Substitutions in a nanobody against a YCII-related domain-containing protein

The target is a YCII-related domain-containing protein: MTKFIVIYYMPAAVVAQMQSMTPEQMQAGMEPWMKWAEECGDGLVDMGTPLSNGQNVSASGSTPSKREVTGFSILQAEDMAAAQAMLTGHPHFGYGEGCEIEVHESMPMSM

The starting binder is a nanobody, numbered sequentially along its chain: QVQLQESGGGLVQPGGSLRLSCAASGTTISTTGLGWYRQAPGKERELVASISFVDFTKYAESVEGRFTISRDNVKNTLYLQMNSLKPEDTAMYYCRDYTYNSWGQGTQVTVSS

Folding the sequences together gives this model.
Amino acid sequence: MTKFIVIYYMPAAVVAQMQSMTPEQMQAGMEPWMKWAEECGDGLVDMGTPLSNGQNVSASGSTPSKREVTGFSILQAEDMAAAQAMLTGHPHFGYGEGCEIEVHESMPMSM
Amino acid sequence: QVQLQESGGGLVQPGGSLRLSCAASGTTISTTGLGWYRQAPGKERELVASISFVDFTKYAESVEGRFTISRDNVKNTLYLQMNSLKPEDTAMYYCRDYTYNSWGQGTQVTVSS
């Protein structure tokens, strides 16, 4: 089993729409995430959290990030194809045009 | 598993109106964004209108003020009300579910003099 870092991207316009959600809409929106988690089972290492206030940090200082990263999760799967299959029909895609997922294979390091 | 079926297309004179419907099954439209797209002969498929699951809408400039996207979560159906139709609105119209990136088979709208 290999770990995969899942990064969620959401356009700023979609983020703004999500901030207008009522408590009822928030609850309804969580149901597909709970179903996804159940389908992943032990393959879901960390559901993750929403992310905000991203910063680009360099040797010369920090500026607000221009990347539209809004969350993360951590999966474990046999390979990248299996990890990608776990993301089929993911609720993140349904939030709007331009909502995308980037997944990276974690490379084990020798100790 | 996700099935989208468009209806309501047809032949209409310029200035007329049509209402398109997209019946969905295998997905719950209250938790996903949806869109109407169109493709005219020899052209690429283009966005006409979209609606988020929290009812924010977006329209192509060419249809703004004339077309209205809406949905009925009880009937699990997406709509496009098309008013003041022009010959350039002639196209095959498709609905799309963003969660599974599923498309319907399309319904033809023809606006002719």

All structures and binding effects here are computational predictions; none was measured in a laboratory.

The first trial makes Arg96→Tyr in the binder's CDR3 loop, where the arginine forms a salt bridge with the target's Glu97. Per the model, binding moves neither up nor down relative to the incumbent, the best design so far. Tyr96 finds no stable contact, and the binder's Tyr37 loses its hydrogen bond to Glu97. New contacts from the binder's Ser52 and Phe53 may compensate. The starting design remains the incumbent.

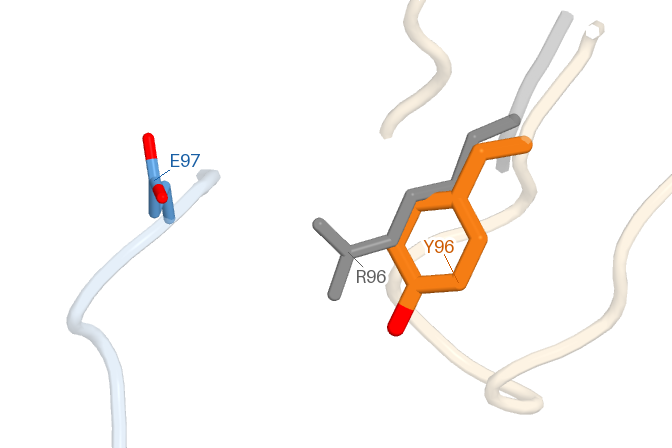
Arg96→Tyr beside the target's Glu97, with the old side chain in gray, the new one in orange and target residues in blue. In every panel, a dashed line is a polar contact in that particular model; the description keeps to bonds found in a majority of the models.

Tyr100→Gly, also in CDR3, replaces a ring that rests against the target's Gly89. This probably impairs binding severely. Gly100 only grazes Gly89, and the binder's Tyr98 loses contact with the target's Gly96. A glycine in the target leaves backbone exposed for a large side chain to cover, so removing the ring likely sacrifices that cover and may loosen the loop. Tyr100 stays.

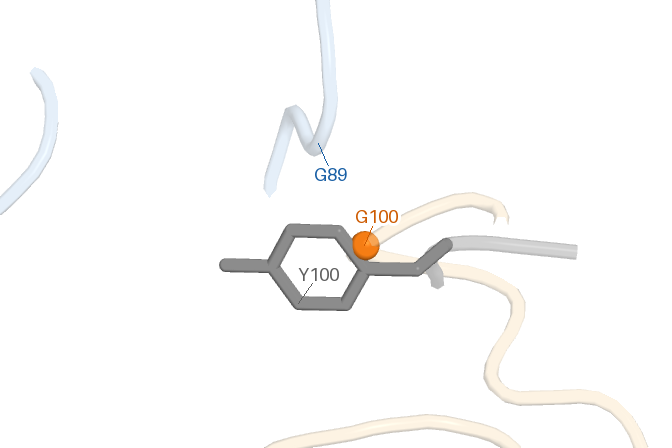
Tyr100→Gly beside the target's Gly89.

In CDR2, Val54→Ile lengthens a side chain that touches the target's Met21 and Gln25. With this substitution, recognition of the target is predicted to improve. Ile54 meets the same two residues, so no new partner explains the gain, though its extra carbon may fit more snugly against the flexible, nonpolar methionine. This variant becomes the incumbent.

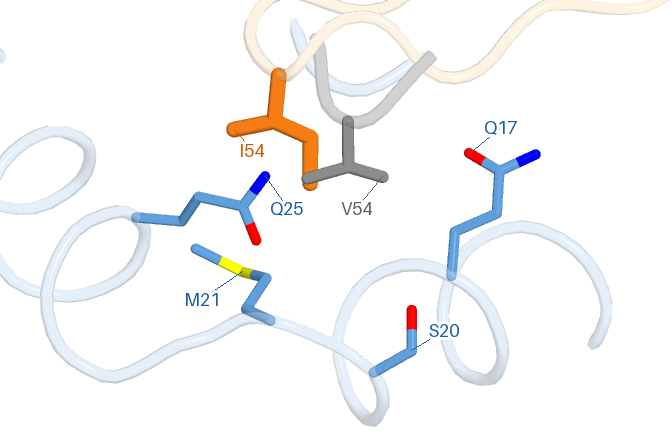
Val54→Ile with the target's Gln17, Ser20, Met21 and Gln25.

Thr99→Asn changes a CDR3 residue that lies against the target's Gly89. If we introduce it, we can expect tighter binding. Asn99 keeps that contact and adds a hydrogen bond to the backbone of the target's Gly94, while the binder's Phe53 replaces its Gly33 as a backbone partner of Gly94. The amide reaches farther than threonine's hydroxyl, which plausibly suits this exposed backbone. Asn99 joins Ile54 in the incumbent.

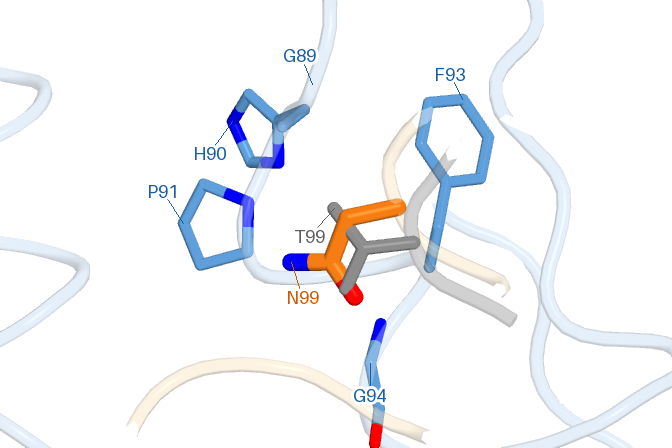
Thr99→Asn with the target's Gly89, His90, Pro91, Phe93 and Gly94.

The next trial is Ile54→Leu. In the incumbent, this CDR2 isoleucine now touches the target's Met18, Met21 and Tyr95, and its backbone hydrogen-bonds to Gln25. Predicted binding is essentially unaffected. Leucine keeps the hydrogen bond and trades Met21 for the target's Ala28, suggesting that this nonpolar patch accepts either branching pattern. Ile54 is retained.

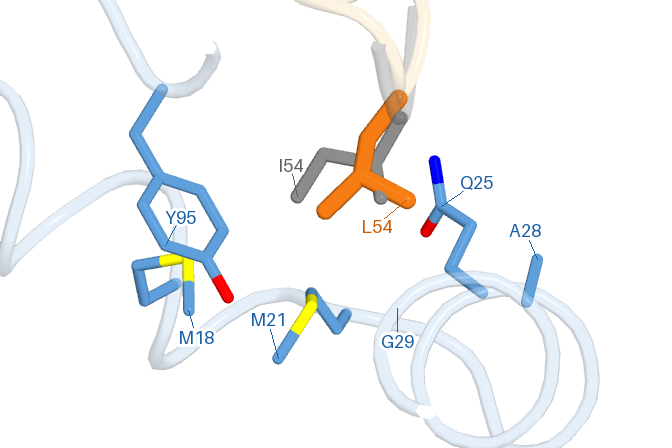
Ile54→Leu with the target's Met18, Met21, Gln25, Ala28 and Tyr95.

Ser52→Phe puts a ring in place of a small CDR2 residue that touches the target's Tyr95. Per the model, binding moves downward. Phe52 spreads across the target's Gly94, Tyr95, Gly96 and Glu97, but the binder's Phe53 loses its packing against Pro32 and Gly94, and Ile54 loses its hydrogen bond to Gln25. The added bulk seems to push its neighbors out of place, so Ser52 stays.

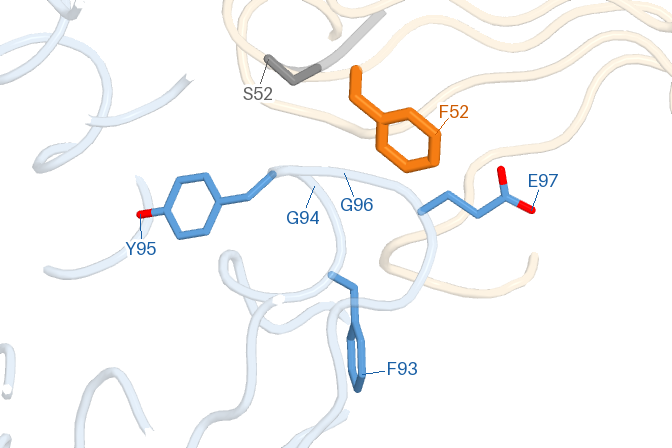
Ser52→Phe with the target's Phe93, Gly94, Tyr95, Gly96 and Glu97.

One trial combines Lys58→Arg in CDR2 with Tyr98→Phe in CDR3. The lysine has no lasting target contact, and the tyrosine rests on the target's Glu97. Together, the substitutions probably improve binding. Arg58 reaches the target's Gln17, Phe98 covers both Gly96 and Glu97, and the binder's Asn99 gains a hydrogen bond to the backbone of the target's His90. Arginine's longer reach or a closer fit of the ring without its hydroxyl could be responsible, but the trial cannot separate them. Both enter the incumbent.

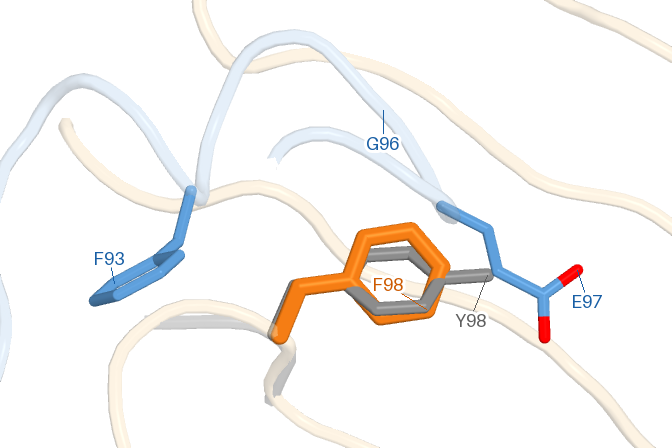
Tyr98→Phe with the target's Phe93, Gly96 and Glu97.

Thr31→Ser in CDR1 comes with Tyr100→Met in CDR3. The threonine touches the target's Pro32, and the tyrosine now spans Thr88 and Gly89. Should both substitutions be made, recognition is expected to continue largely unaltered. Ser31 only brushes Pro32, and Met100 holds Thr88 alone. Given the earlier glycine result, position 100 may need a substantial side chain more than an aromatic one, although the pairing clouds this reading. Neither is adopted.

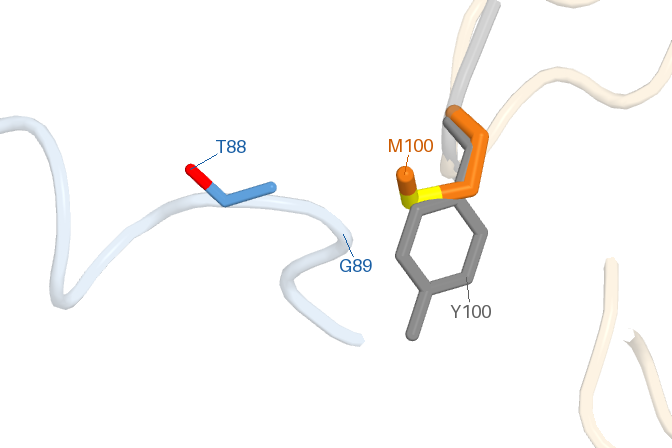
Tyr100→Met with the target's Thr88 and Gly89.

Asn99→Tyr replaces the CDR3 amide that now touches the target's Gly89 and Phe93 and hydrogen-bonds to the backbone of His90 and Gly94. If we introduce it, the prediction is far looser binding. The model cannot place this variant on the target with confidence, so its contacts cannot be read. A tyrosine ring may simply be too large for the niche. Asn99 stays.

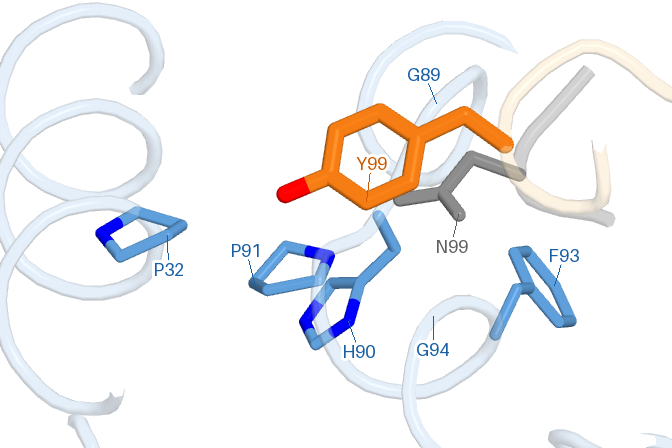
Asn99→Tyr with the target's Gly89, His90, Pro91, Phe93 and Gly94.

Asn99→His and Tyr100→Phe alter adjacent CDR3 residues: the asparagine bonded to the target's His90 and Gly94, and the tyrosine lying on Thr88 and Gly89. Predicted binding suffers greatly. His99 touches Gly89, Phe93 and Gly94 but makes neither hydrogen bond, while Phe100 keeps the tyrosine's contacts. The binder's Thr31 also leaves the target's Pro32. The missing bonds are the likeliest cause, though neither substitution is tested alone. The incumbent stands.

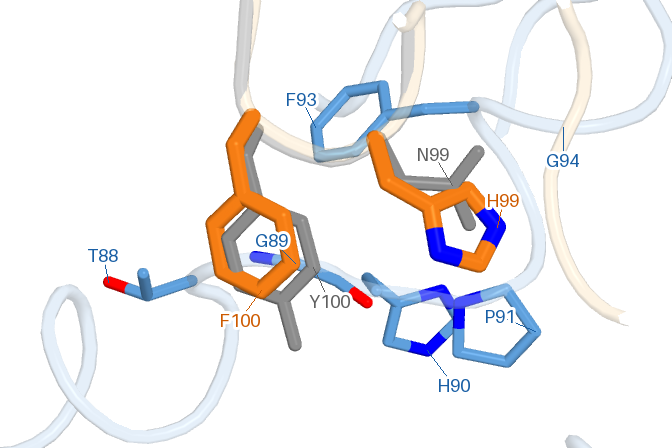
Asn99→His and Tyr100→Phe with the target's Thr88, Gly89, His90, Phe93 and Gly94.

Arg58→Tyr changes the CDR2 residue that leans on the target's Gln17. Per the model, binding shows no clear shift either way. Tyr58 makes no persistent contact, and the binder's Phe56 loses touch with the target's Met18. Both contacts therefore appear dispensable, although a new hydrogen bond from the binder's Asn99 to the target's Gly89 backbone may offset their loss. Arg58 is kept.

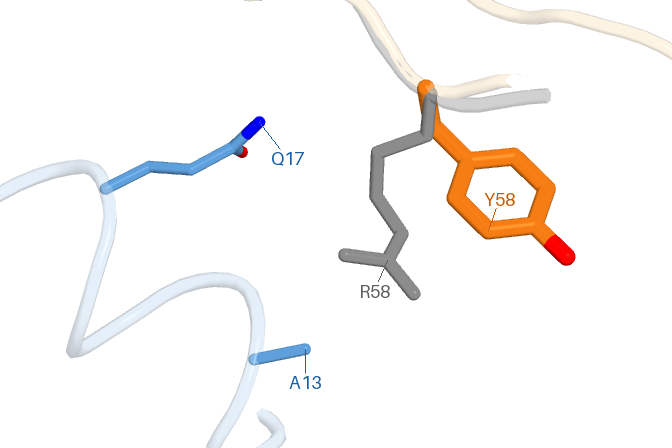
Arg58→Tyr with the target's Ala13 and Gln17.

Thr32→Asn in CDR1 is paired with Ile54→Val in CDR2. The threonine only skims the target's Gly94, while the isoleucine packs against Met18, Met21 and Tyr95. The pair probably makes little difference to binding. Asn32 stays just as marginal, and Val54 loses the packing but keeps the backbone hydrogen bond to the target's Gln25. Isoleucine's earlier advantage may depend on the surrounding sequence, or Asn32 may mask its loss; the contacts do not settle this. The incumbent is unchanged.

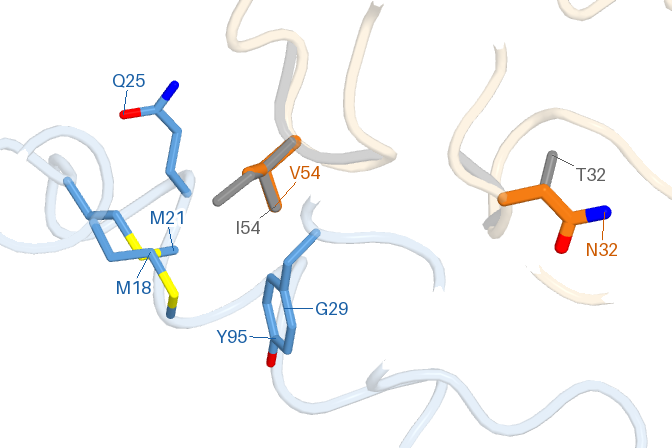
Ile54→Val and Thr32→Asn with the target's Met18, Met21, Gln25, Gly29 and Tyr95.

Phe53→Leu replaces a CDR2 ring set among the target's Gly29, Pro32, Gly94 and Tyr95, at a position whose backbone hydrogen-bonds to that of Gly94. Should it be made, predicted recognition will stay about the same. Leu53 keeps the bond and the packing on Gly94 and Tyr95, exchanging Gly29 and Pro32 for Pro91. The binder's Asn99 loses its bond to the target's His90 without evident cost. A large aliphatic side chain apparently fills this hollow adequately, but Phe53 remains.

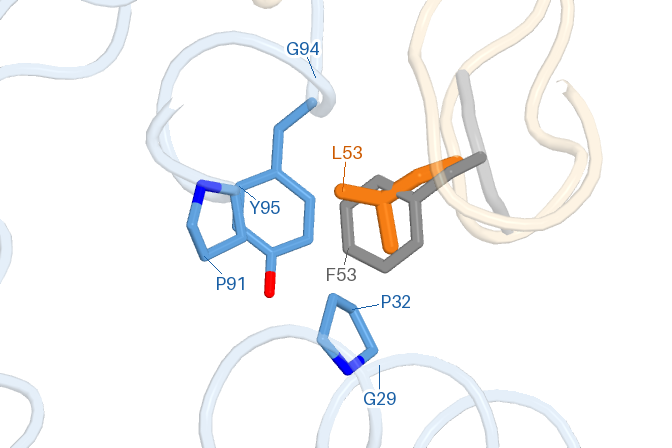
Phe53→Leu with the target's Gly29, Pro32, Pro91, Gly94 and Tyr95.

Asn99→Gly removes the CDR3 side chain that touches the target's Gly89 and Phe93 and bonds to His90 and Gly94. With this substitution, what we expect to see is much looser binding. Gly99 makes only a backbone-to-backbone hydrogen bond with Gly89. Since glycine cannot crowd the site, avoiding bulk is evidently not enough, and the amide's bonding and fit likely matter in themselves. Asn99 is retained.

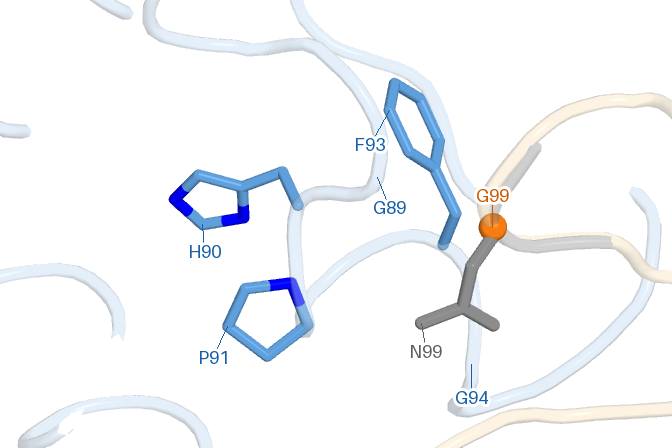
Asn99→Gly with the target's Gly89, His90, Pro91, Phe93 and Gly94.

Phe53→Val shortens the CDR2 side chain that contacts the target's Gly29, Pro32, Gly94 and Tyr95. In the model, binding suffers. Val53 keeps the backbone bond and packs against Gly94 and Tyr95, but reaches neither Gly29 nor a proline. The binder's Ile54 also loses the target's Tyr95. Unlike leucine, valine seems too short to fill the hollow, and Phe53 stays.

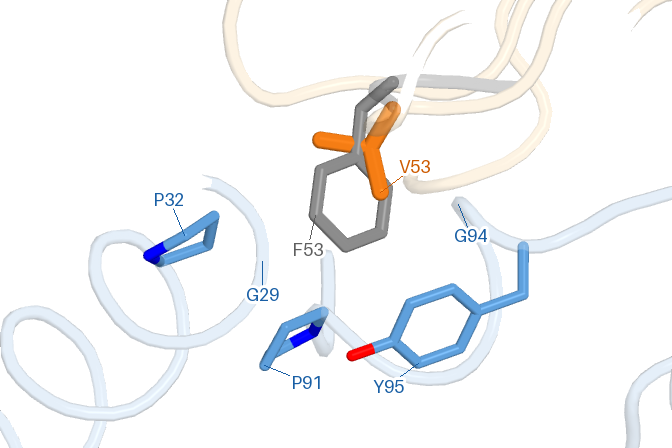
Phe53→Val with the target's Gly29, Pro32, Pro91, Gly94 and Tyr95.

Phe53→Tyr adds a hydroxyl to the same ring, between the target's Gly29, Pro32, Gly94 and Tyr95. Per the model, binding neither rises nor falls appreciably. Tyr53 preserves these contacts and adds hydrogen bonds to the Gly29 backbone and to Tyr95. Such bonds may only repay the cost of taking the hydroxyl out of water. The incumbent keeps Phe53.

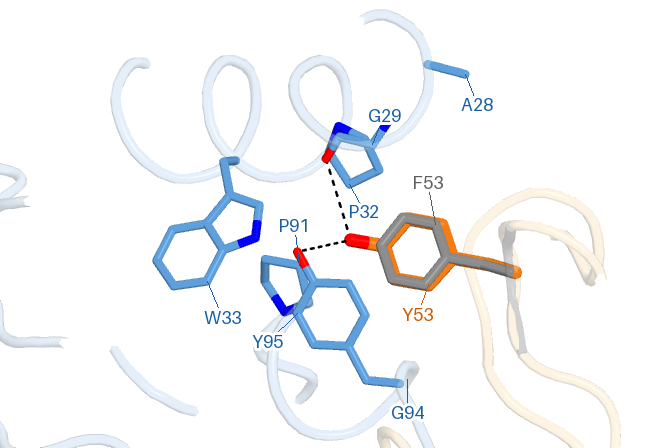
Phe53→Tyr with the target's Gly29, Pro32, Trp33, Gly94 and Tyr95.

Arg58→Leu removes the charge from the CDR2 residue resting on the target's Gln17. This probably makes no real difference to binding. Leu58 still touches Gln17, while the binder's Phe56 loses the target's Met18 and picks up Gln25. As with tyrosine, the result suggests that position 58 does not need a positive charge. Arg58 stays.

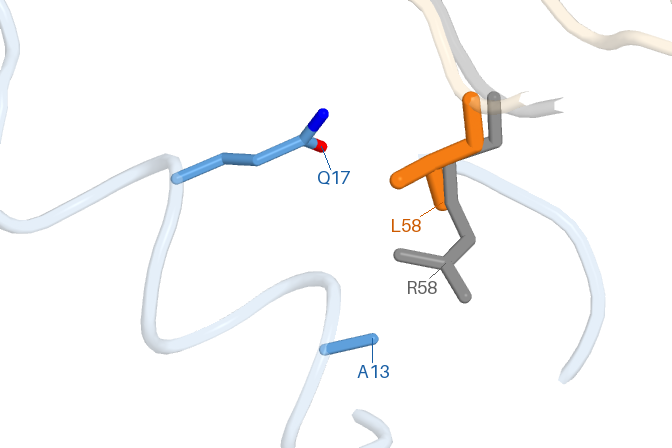
Arg58→Leu with the target's Ala13 and Gln17.

The best design overall carries Val54→Ile, Lys58→Arg, Tyr98→Phe and Thr99→Asn. It has a confidently modelled interface and is predicted to bind far better than the starting nanobody.

Its sequence is: QVQLQESGGGLVQPGGSLRLSCAASGTTISTTGLGWYRQAPGKERELVASISFIDFTRYAESVEGRFTISRDNVKNTLYLQMNSLKPEDTAMYYCRDFNYNSWGQGTQVTVSS

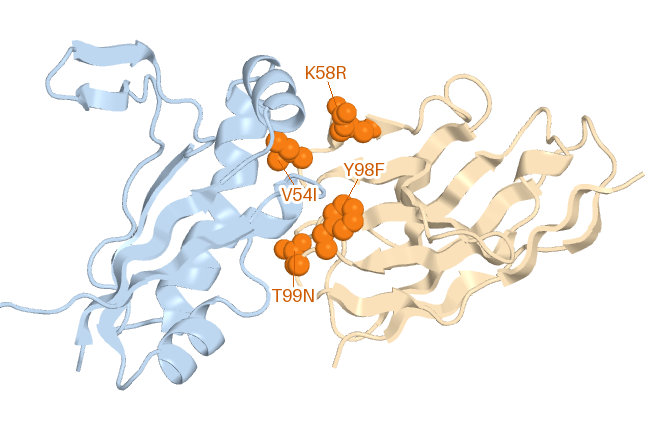
The whole final complex, with the target in pale blue, the binder in pale orange and the side chains that differ from the start as orange spheres.

Against this target, the predictions favor a binder that grips the exposed backbone from Gly89 to Gly94 while covering the nonpolar surface around Met18, Met21, Pro32 and Tyr95. The clearest preference is for asparagine at binder position 99, a compact amide that hydrogen-bonds to that backbone. Beside it, position 100 favors a substantial side chain, such as tyrosine, over the target's Thr88 and Gly89.

In the binder's CDR2, the predictions favor a small residue at 52, a large, mostly nonpolar one at 53 (phenylalanine, tyrosine or leucine), and an aliphatic one at 54, with isoleucine or leucine the best supported. Position 58 is permissive. The binder's Tyr37, Arg96 and Phe98 gather around the target's Glu97, although the salt bridge appears replaceable and Phe98 is never tested alone.

The choices to avoid are glycine at binder position 99 or 100, tyrosine and probably histidine at 99, phenylalanine at 52 and valine at 53. Added contacts alone do not ensure better predicted binding: the model favors side chains that fit their own site and leave their neighbors in place.